Reading substitutions in a minibinder against a DUF7662 domain

The target is a DUF7662 domain-containing protein from Caulobacteraceae.

Target sequence: MAKYAPLASFLRRQKRAEVDLTFRDIERIVGGILPKAAAVDGWWRSDPSGPVMPQHIAFADAGFVAEPQTRAETVHFVRLDPARSISDAEKAEDRSGTS

Starting binder sequence: SEEEEEELRAEKMFLIKKGILIFMMKSLKKALEEGEFSEEFRRKYRRLRRVFRKIIKIGEKNPKEALIRMRKFFQDLYILVEEVEEEEEQ

All structures and binding outcomes here are computed predictions, not measurements.

Q: Is the K30R/R53K/E85Q design predicted to bind more strongly than its parent, the starting binder?

A: Yes, it is predicted to be stronger, and it becomes the parent. In the binder's first helix, K30 has no steady partner, whereas R30 hydrogen-bonds to the backbone of target P48. Nearby, binder S27 gains contact with target V52. In the third helix, E85 rests against target P54, while Q85 only grazes M53 and P54. Binder position 53, in the second helix, stays off the interface. The new hydrogen bond may help, but no substitution can be credited alone.

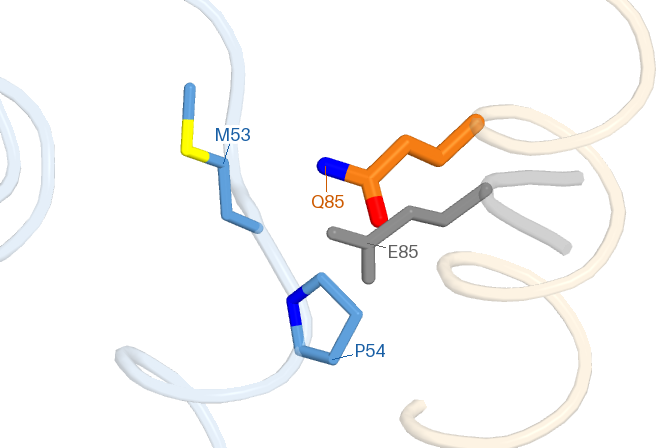
E85Q beside target M53 and P54, with the old side chain in gray, the new one in orange and target residues in blue. Only one of the repeated predictions is pictured each time, with dashes for its possible hydrogen bonds; a bond that most other predictions lack is treated as absent in the text.

Q: Does the L77I design gain or lose affinity for the target?

A: It loses a great deal of predicted affinity, so the parent stays. Binder L77, in the third helix, lies against target I57, and with isoleucine there the binder cannot be placed reliably. The two side chains are equal in size, but isoleucine branches next to the backbone and suits helices less well. Hydrophobicity alone seems insufficient here.

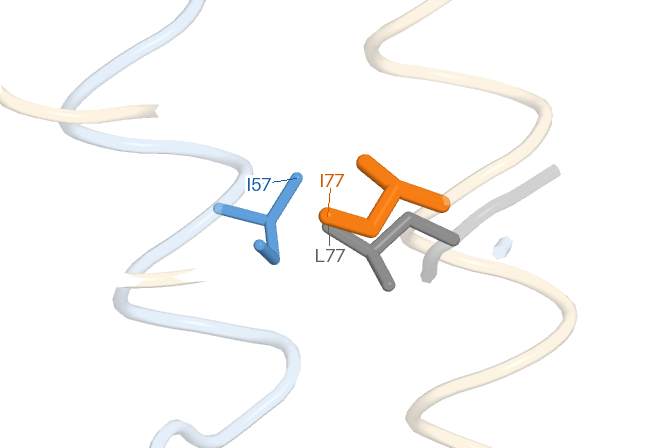
L77I next to target I57.

Q: Relative to the parent, is K12L/I16V/Y78W a tighter or a looser binder?

A: Much looser in the prediction, and it is dropped. In the parent's first helix, K12 brushes target P82 and I16 meets target L80. In its third, Y78 hydrogen-bonds to the backbone of target K3 and nestles against Y4, P54 and I57. The new design has no dependable bound structure. Tryptophan may be too bulky for that space, though the other substitutions could share the blame.

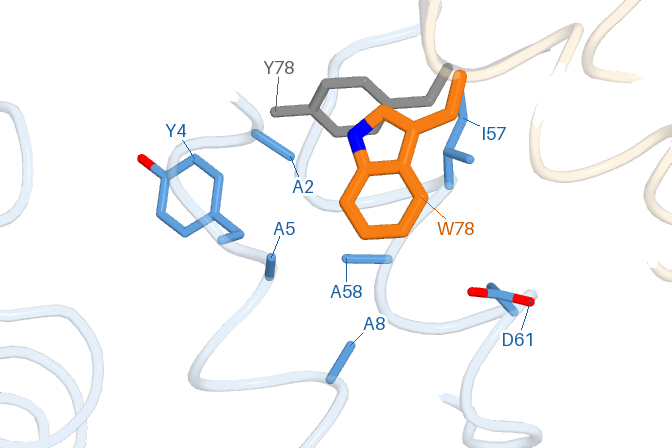
Y78W among target residues including A2, Y4, I57 and D61.

Q: What does K17Y/Y78M/E82W do to binding?

A: It is predicted to impair binding severely, and the parent is kept. Binder K17, in the first helix, hydrogen-bonds to the backbone of target D61, binder Y78 bonds to that of target K3, and binder E82 leans on target P54. Once they are replaced, no convincing complex emerges. Losing the lysine's flexible hydrogen-bond donor or forcing in large rings could be responsible, but these effects cannot be separated.

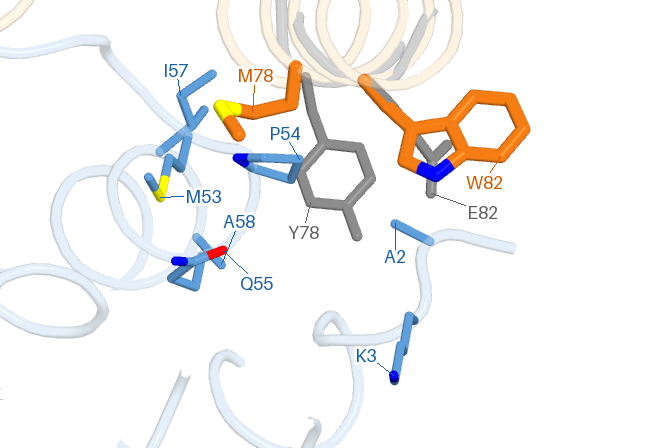
Y78M and E82W, laid onto the parent's pose, near target K3, M53, P54 and I57.

Q: What happens to binding in the R71K design?

A: Predicted binding stays about level, and the parent keeps R71. At this third-helix position, arginine and lysine both carry a positive charge and only skim target D61. Binder I16 and I20 lose their contacts with target L80 at no evident cost, which suggests that this patch has some slack.

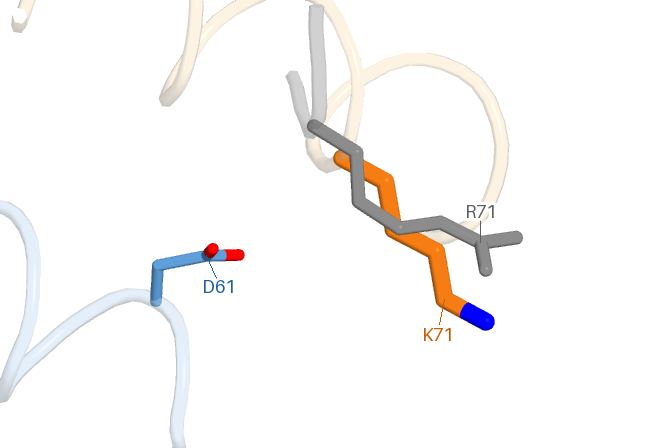
R71K beside target D61.

Q: What is the consequence of M24R/V81M/Q85Y for target engagement?

A: Far weaker engagement is expected, so the design is set aside. Binder M24 sits against target V52, H56 and I57, binder V81 fits among target V52, M53, P54 and I57, and binder Q85 lightly touches target M53 and P54. The substituted binder finds no clear placement. Burying a charge on this largely nonpolar surface could be costly, as could lengthening the closely surrounded valine.

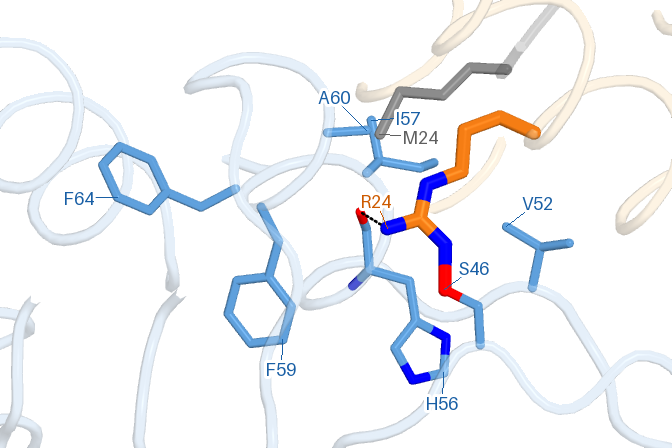
M24R among target residues including V52, H56, I57 and A60.

Q: Is the F52L design a stronger binder than the parent?

A: Yes, it is modelled as stronger and becomes the new parent. Binder position 52, in the second helix, makes no steady target contact as either phenylalanine or leucine. The difference appears elsewhere, as binder R71 forms a salt bridge with target D61. The smaller side chain may let the helices settle differently, but its own contacts do not explain the gain.

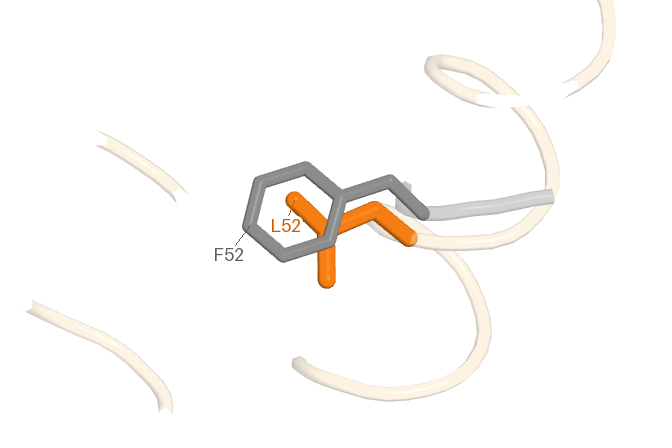
F52L, with no target residue close enough to be drawn.

Q: Does the K12D/K17V/F23L design gain or lose affinity?

A: Its predicted affinity falls sharply, and it is not carried forward. Along the parent's first helix, K12 contacts target P82, K17 bonds to the backbone of target D61, and F23 covers target S46, D47 and P48. How the new design would dock is uncertain. Valine cannot supply lysine's side-chain hydrogen bond, and leucine lacks a flat ring to lay against proline, so either loss might contribute.

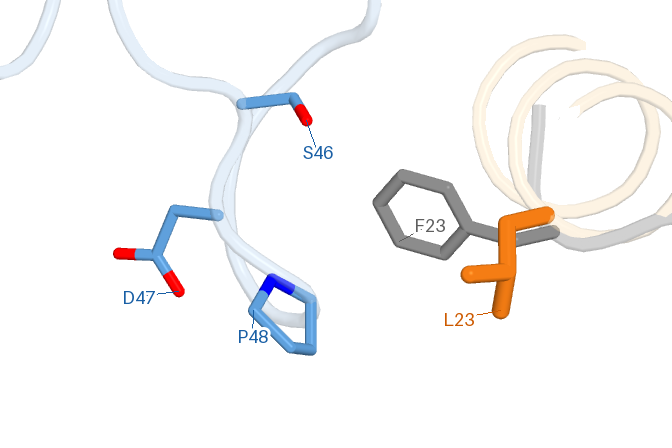
F23L, laid onto the parent's pose, beside target S46, D47 and P48.

Q: Compared with the parent, is Y78R a tighter or a looser binder?

A: It is computed to be far looser, and the parent stands. Binder Y78 contacts target A2, Y4, P54 and I57 and hydrogen-bonds to the backbone of K3 and Y4. Arginine retains only the contact with I57. The cause could be the lost tyrosine contacts or the arrival of a long, charged side chain beside a hydrophobic residue, and this design alone cannot tell us which.

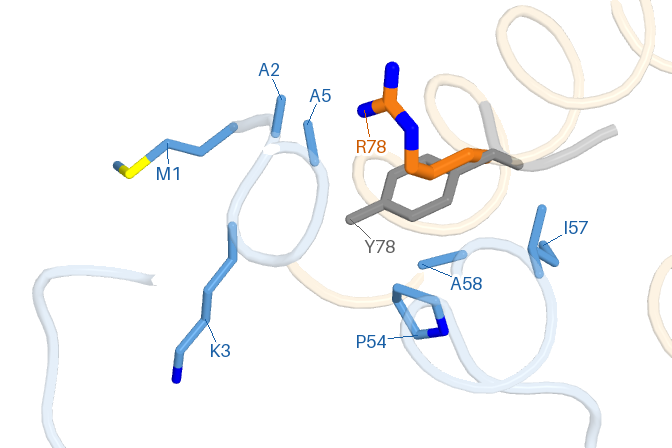
Y78R near target A2, K3, P54 and I57.

Q: What does Q85S do to binding?

A: It impairs predicted binding, so Q85 is retained. In the current parent, this glutamine near the end of the third helix lies against target P54, which serine scarcely reaches. A polar side chain can still pack through its carbon stem, and that extra length seems useful here.

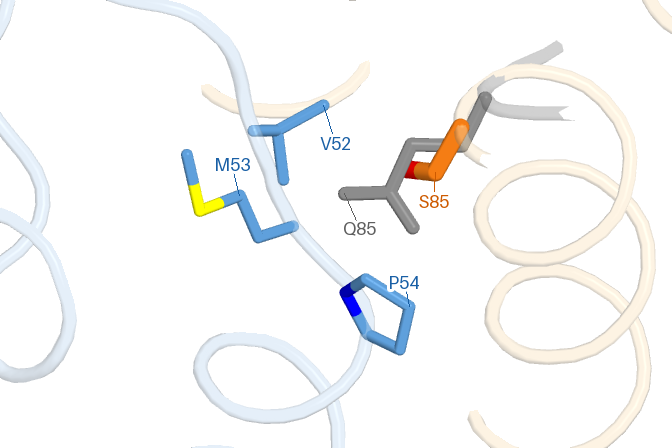
Q85S beside target V52, M53 and P54.

Q: What happens to binding in the E11D/R30Y/F74L design?

A: It is expected to drop steeply, and the parent is unchanged. Binder position 11 has no steady target contact either way. Y30 gives up the hydrogen bond that R30 makes to target P48. In the third helix, F74 spans target I57, A60 and D61, whereas L74 misses A60. Binder K17 also loses its bond to target D61, and binder F23 slips off target S46 and D47. The scattered losses suggest a shifted fit without singling out one cause.

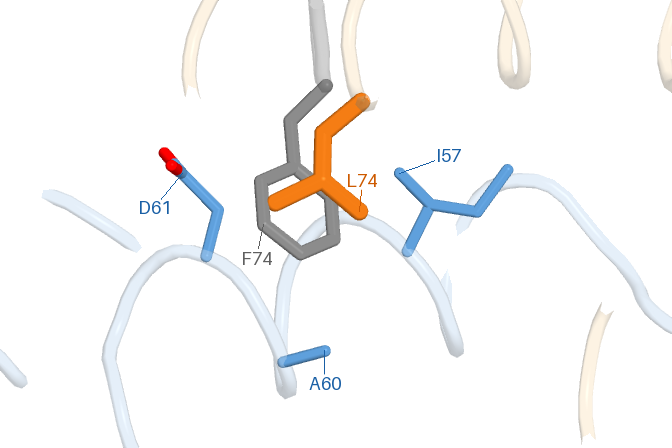
F74L next to target I57, A60 and D61.

Q: What would V81L mean for target engagement?

A: Much weaker engagement is predicted, so valine stays. Binder V81 is tucked against target V52, M53, P54 and I57, and with leucine no trustworthy binding arrangement is found. Leucine is hydrophobic too, but reaches farther. The likely lesson is that this site has little spare room, which would also fit the poor result of the design containing V81M.

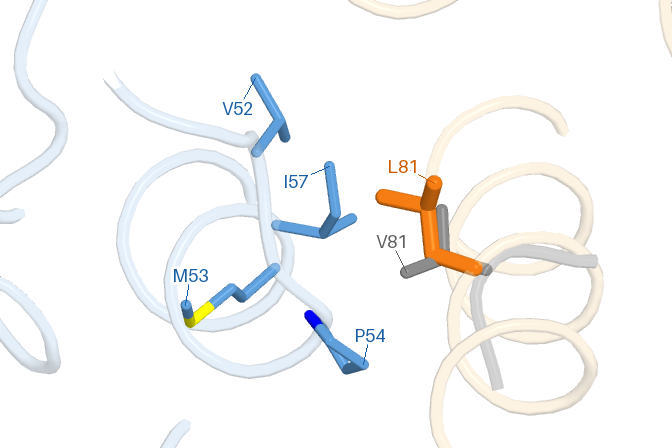
V81L among target V52, M53, P54 and I57.

Q: Is the K12Q/I16Q/R71P design a stronger binder than the parent?

A: No, it is predicted to be far weaker and is discarded. Binder Q12 still contacts target P82, but Q16 only brushes target L80, D81 and P82, where isoleucine sits firmly on L80 and P82. Binder R71 lies against the like-charged target R12 and forms a salt bridge with D61, while P71 merely grazes D61. The bond from binder K17 to target D61 also disappears. Proline may distort the third helix, although its effect is not isolated.

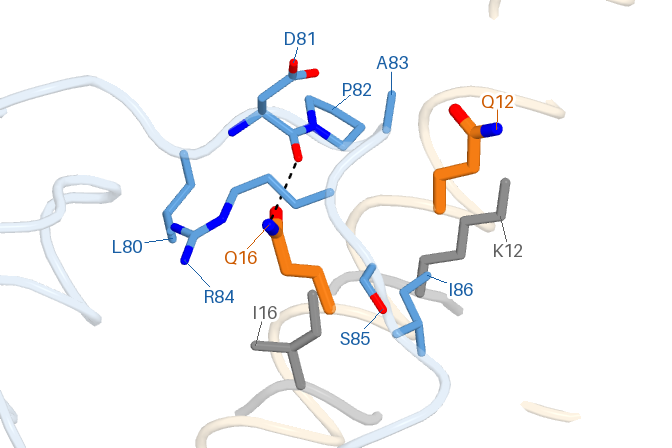
I16Q and K12Q beside the target stretch from L80 to I86.

Q: Does the Y78A design gain or lose affinity?

A: It gains a great deal of predicted affinity and becomes the parent. Alanine keeps only the contact with target I57, giving up the tyrosine's backbone hydrogen bonds and its contacts with A2, Y4 and P54. Its neighbours step in: binder I79 meets target A2, and binder E82 hydrogen-bonds to the backbone of target K3. Binder I20 moves from target L80 to A60, and binder F23 leaves target S46 and D47.

Removing the ring may let the binder seat itself more favorably. This also suggests that the trouble with Y78R is the arginine itself, since the tyrosine is dispensable.

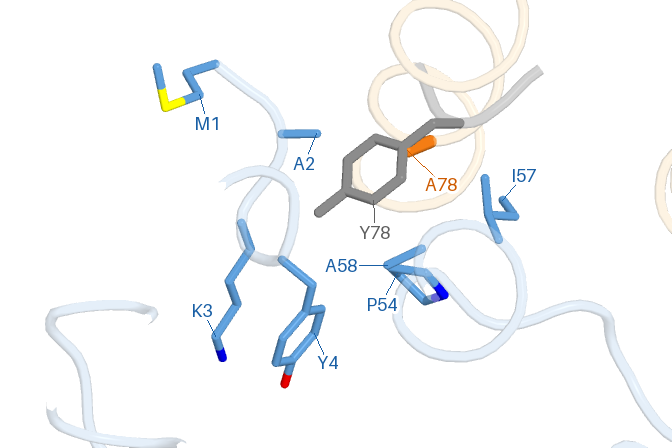
Y78A near target A2, K3, Y4, P54 and I57.

Q: Relative to this parent, is I16V a tighter or a looser binder?

A: Neither; predicted affinity roughly matches the parent's, and I16 is kept. The shorter valine still reaches target P82 but loses L80, again suggesting that the L80 contact matters little. It also casts suspicion on the other substitutions in K12L/I16V/Y78W, although that design has a different parent.

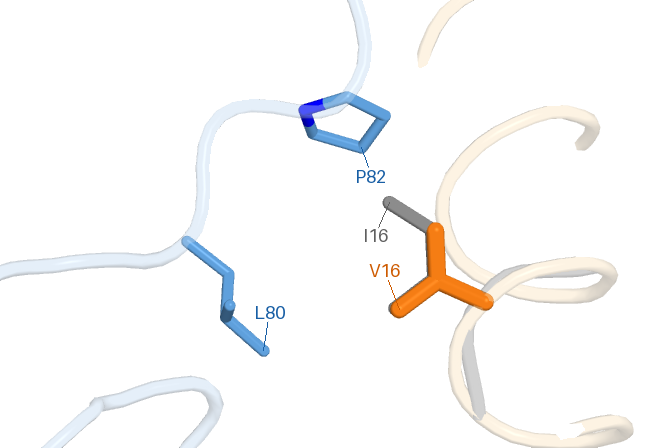
I16V beside target L80 and P82.

Q: What does E11L/M24W/K29R do to binding?

A: It leaves modelled binding about unchanged and is not adopted. Binder positions 11 and 29 have no steady target contact before or after. W24 keeps the methionine's contacts with target V52, H56 and I57 and adds A60, which binder I20 loses. Binder R9 gains contact with target P82. Position 24 evidently has room for a large ring, so charge is a likelier problem than size for M24R.

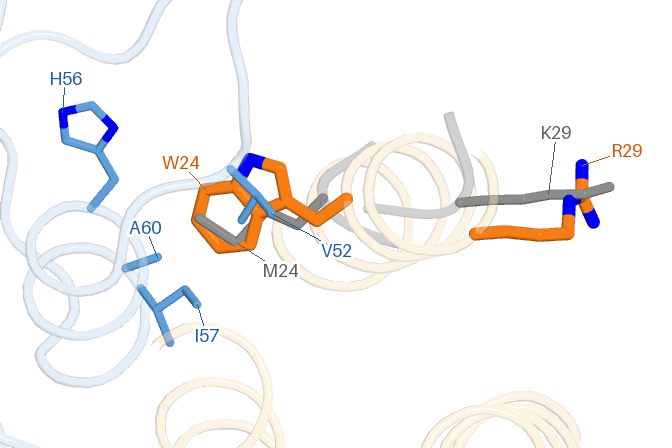
M24W and K29R, shown with target V52, H56, I57 and A60.

Q: What happens to binding in the E82S design?

A: Predicted binding goes down, so the parent remains. Binder E82 lies along target A2, K3 and P54 and hydrogen-bonds to the K3 backbone. Serine manages only a faint touch on P54, and binder I79 loses target A2 as well. Serine can form hydrogen bonds, but it is probably too short to make this one.

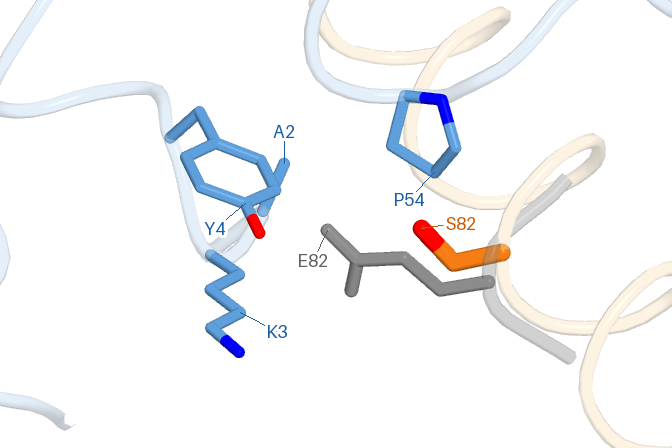
E82S near target A2, K3, Y4 and P54.

Q: What is the consequence of L77S for target engagement?

A: Weaker engagement is expected, and leucine is kept. Binder S77 hardly reaches target I57, against which L77 rests, and binder M24 loses contact with target H56. A small polar side chain probably leaves this hydrophobic spot poorly covered. Together with L77I, the result points to a preference for leucine's shape as well as its nonpolar character.

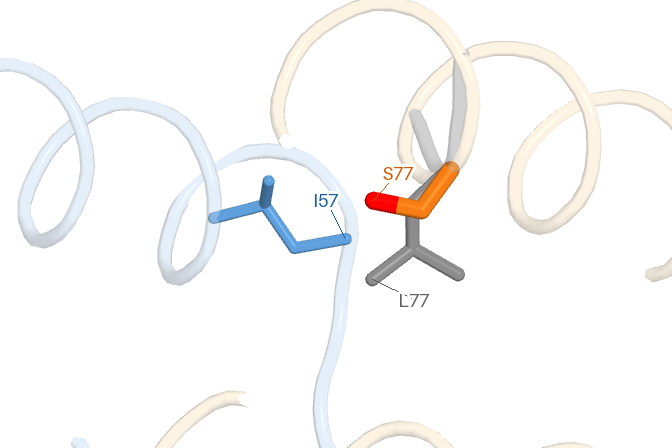
L77S next to target I57.

The best design overall carries K30R/F52L/R53K/Y78A/E85Q. It is predicted to bind far better than the starting binder, and its interface is modelled with confidence.

Final binder sequence: SEEEEEELRAEKMFLIKKGILIFMMKSLKRALEEGEFSEEFRRKYRRLRRVLKKIIKIGEKNPKEALIRMRKFFQDLAILVEEVQEEEEQ

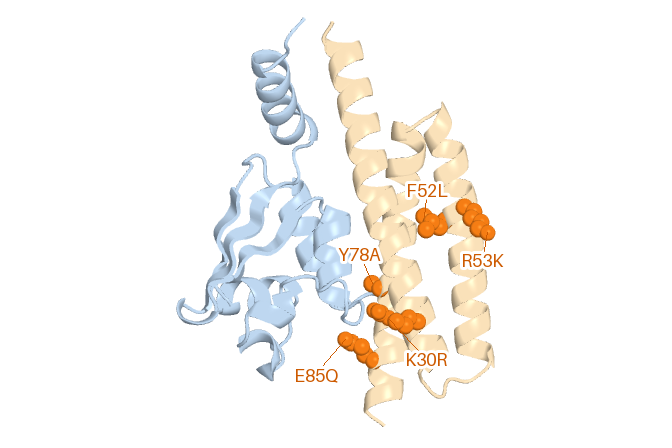
The whole final complex, with the target in pale blue, the binder in pale orange and the side chains that differ from the start as orange spheres.

For this target, the predictions favor a binder whose first and third helices fit closely over the hydrophobic surface of target V52, P54, I57 and A60. In the third helix, single substitutions support leucine at 77, a small alanine at 78 and a compact valine at 81. They also favor polar side chains with reach: binder E82 for the backbone of target K3, and binder Q85 for target P54. Away from the interface, leucine is preferred to phenylalanine at binder position 52.

The case for the binder's aromatic F23 and F74, and for K17 as a donor to the backbone of target D61, is less direct because each changes only alongside other residues. Binder position 24 appears to accept methionine or tryptophan, while 16 and 71 tolerate conservative swaps.

In the binder, the predictions argue against isoleucine at 77, arginine and perhaps other large side chains at 78, extra length at 81, and serine at 77, 82 or 85. More tentatively, they disfavor a charge at 24 and proline at 71. Above all, they favor side chains sized to let the binder's helices settle around target I57, even when a larger residue would touch more of the target.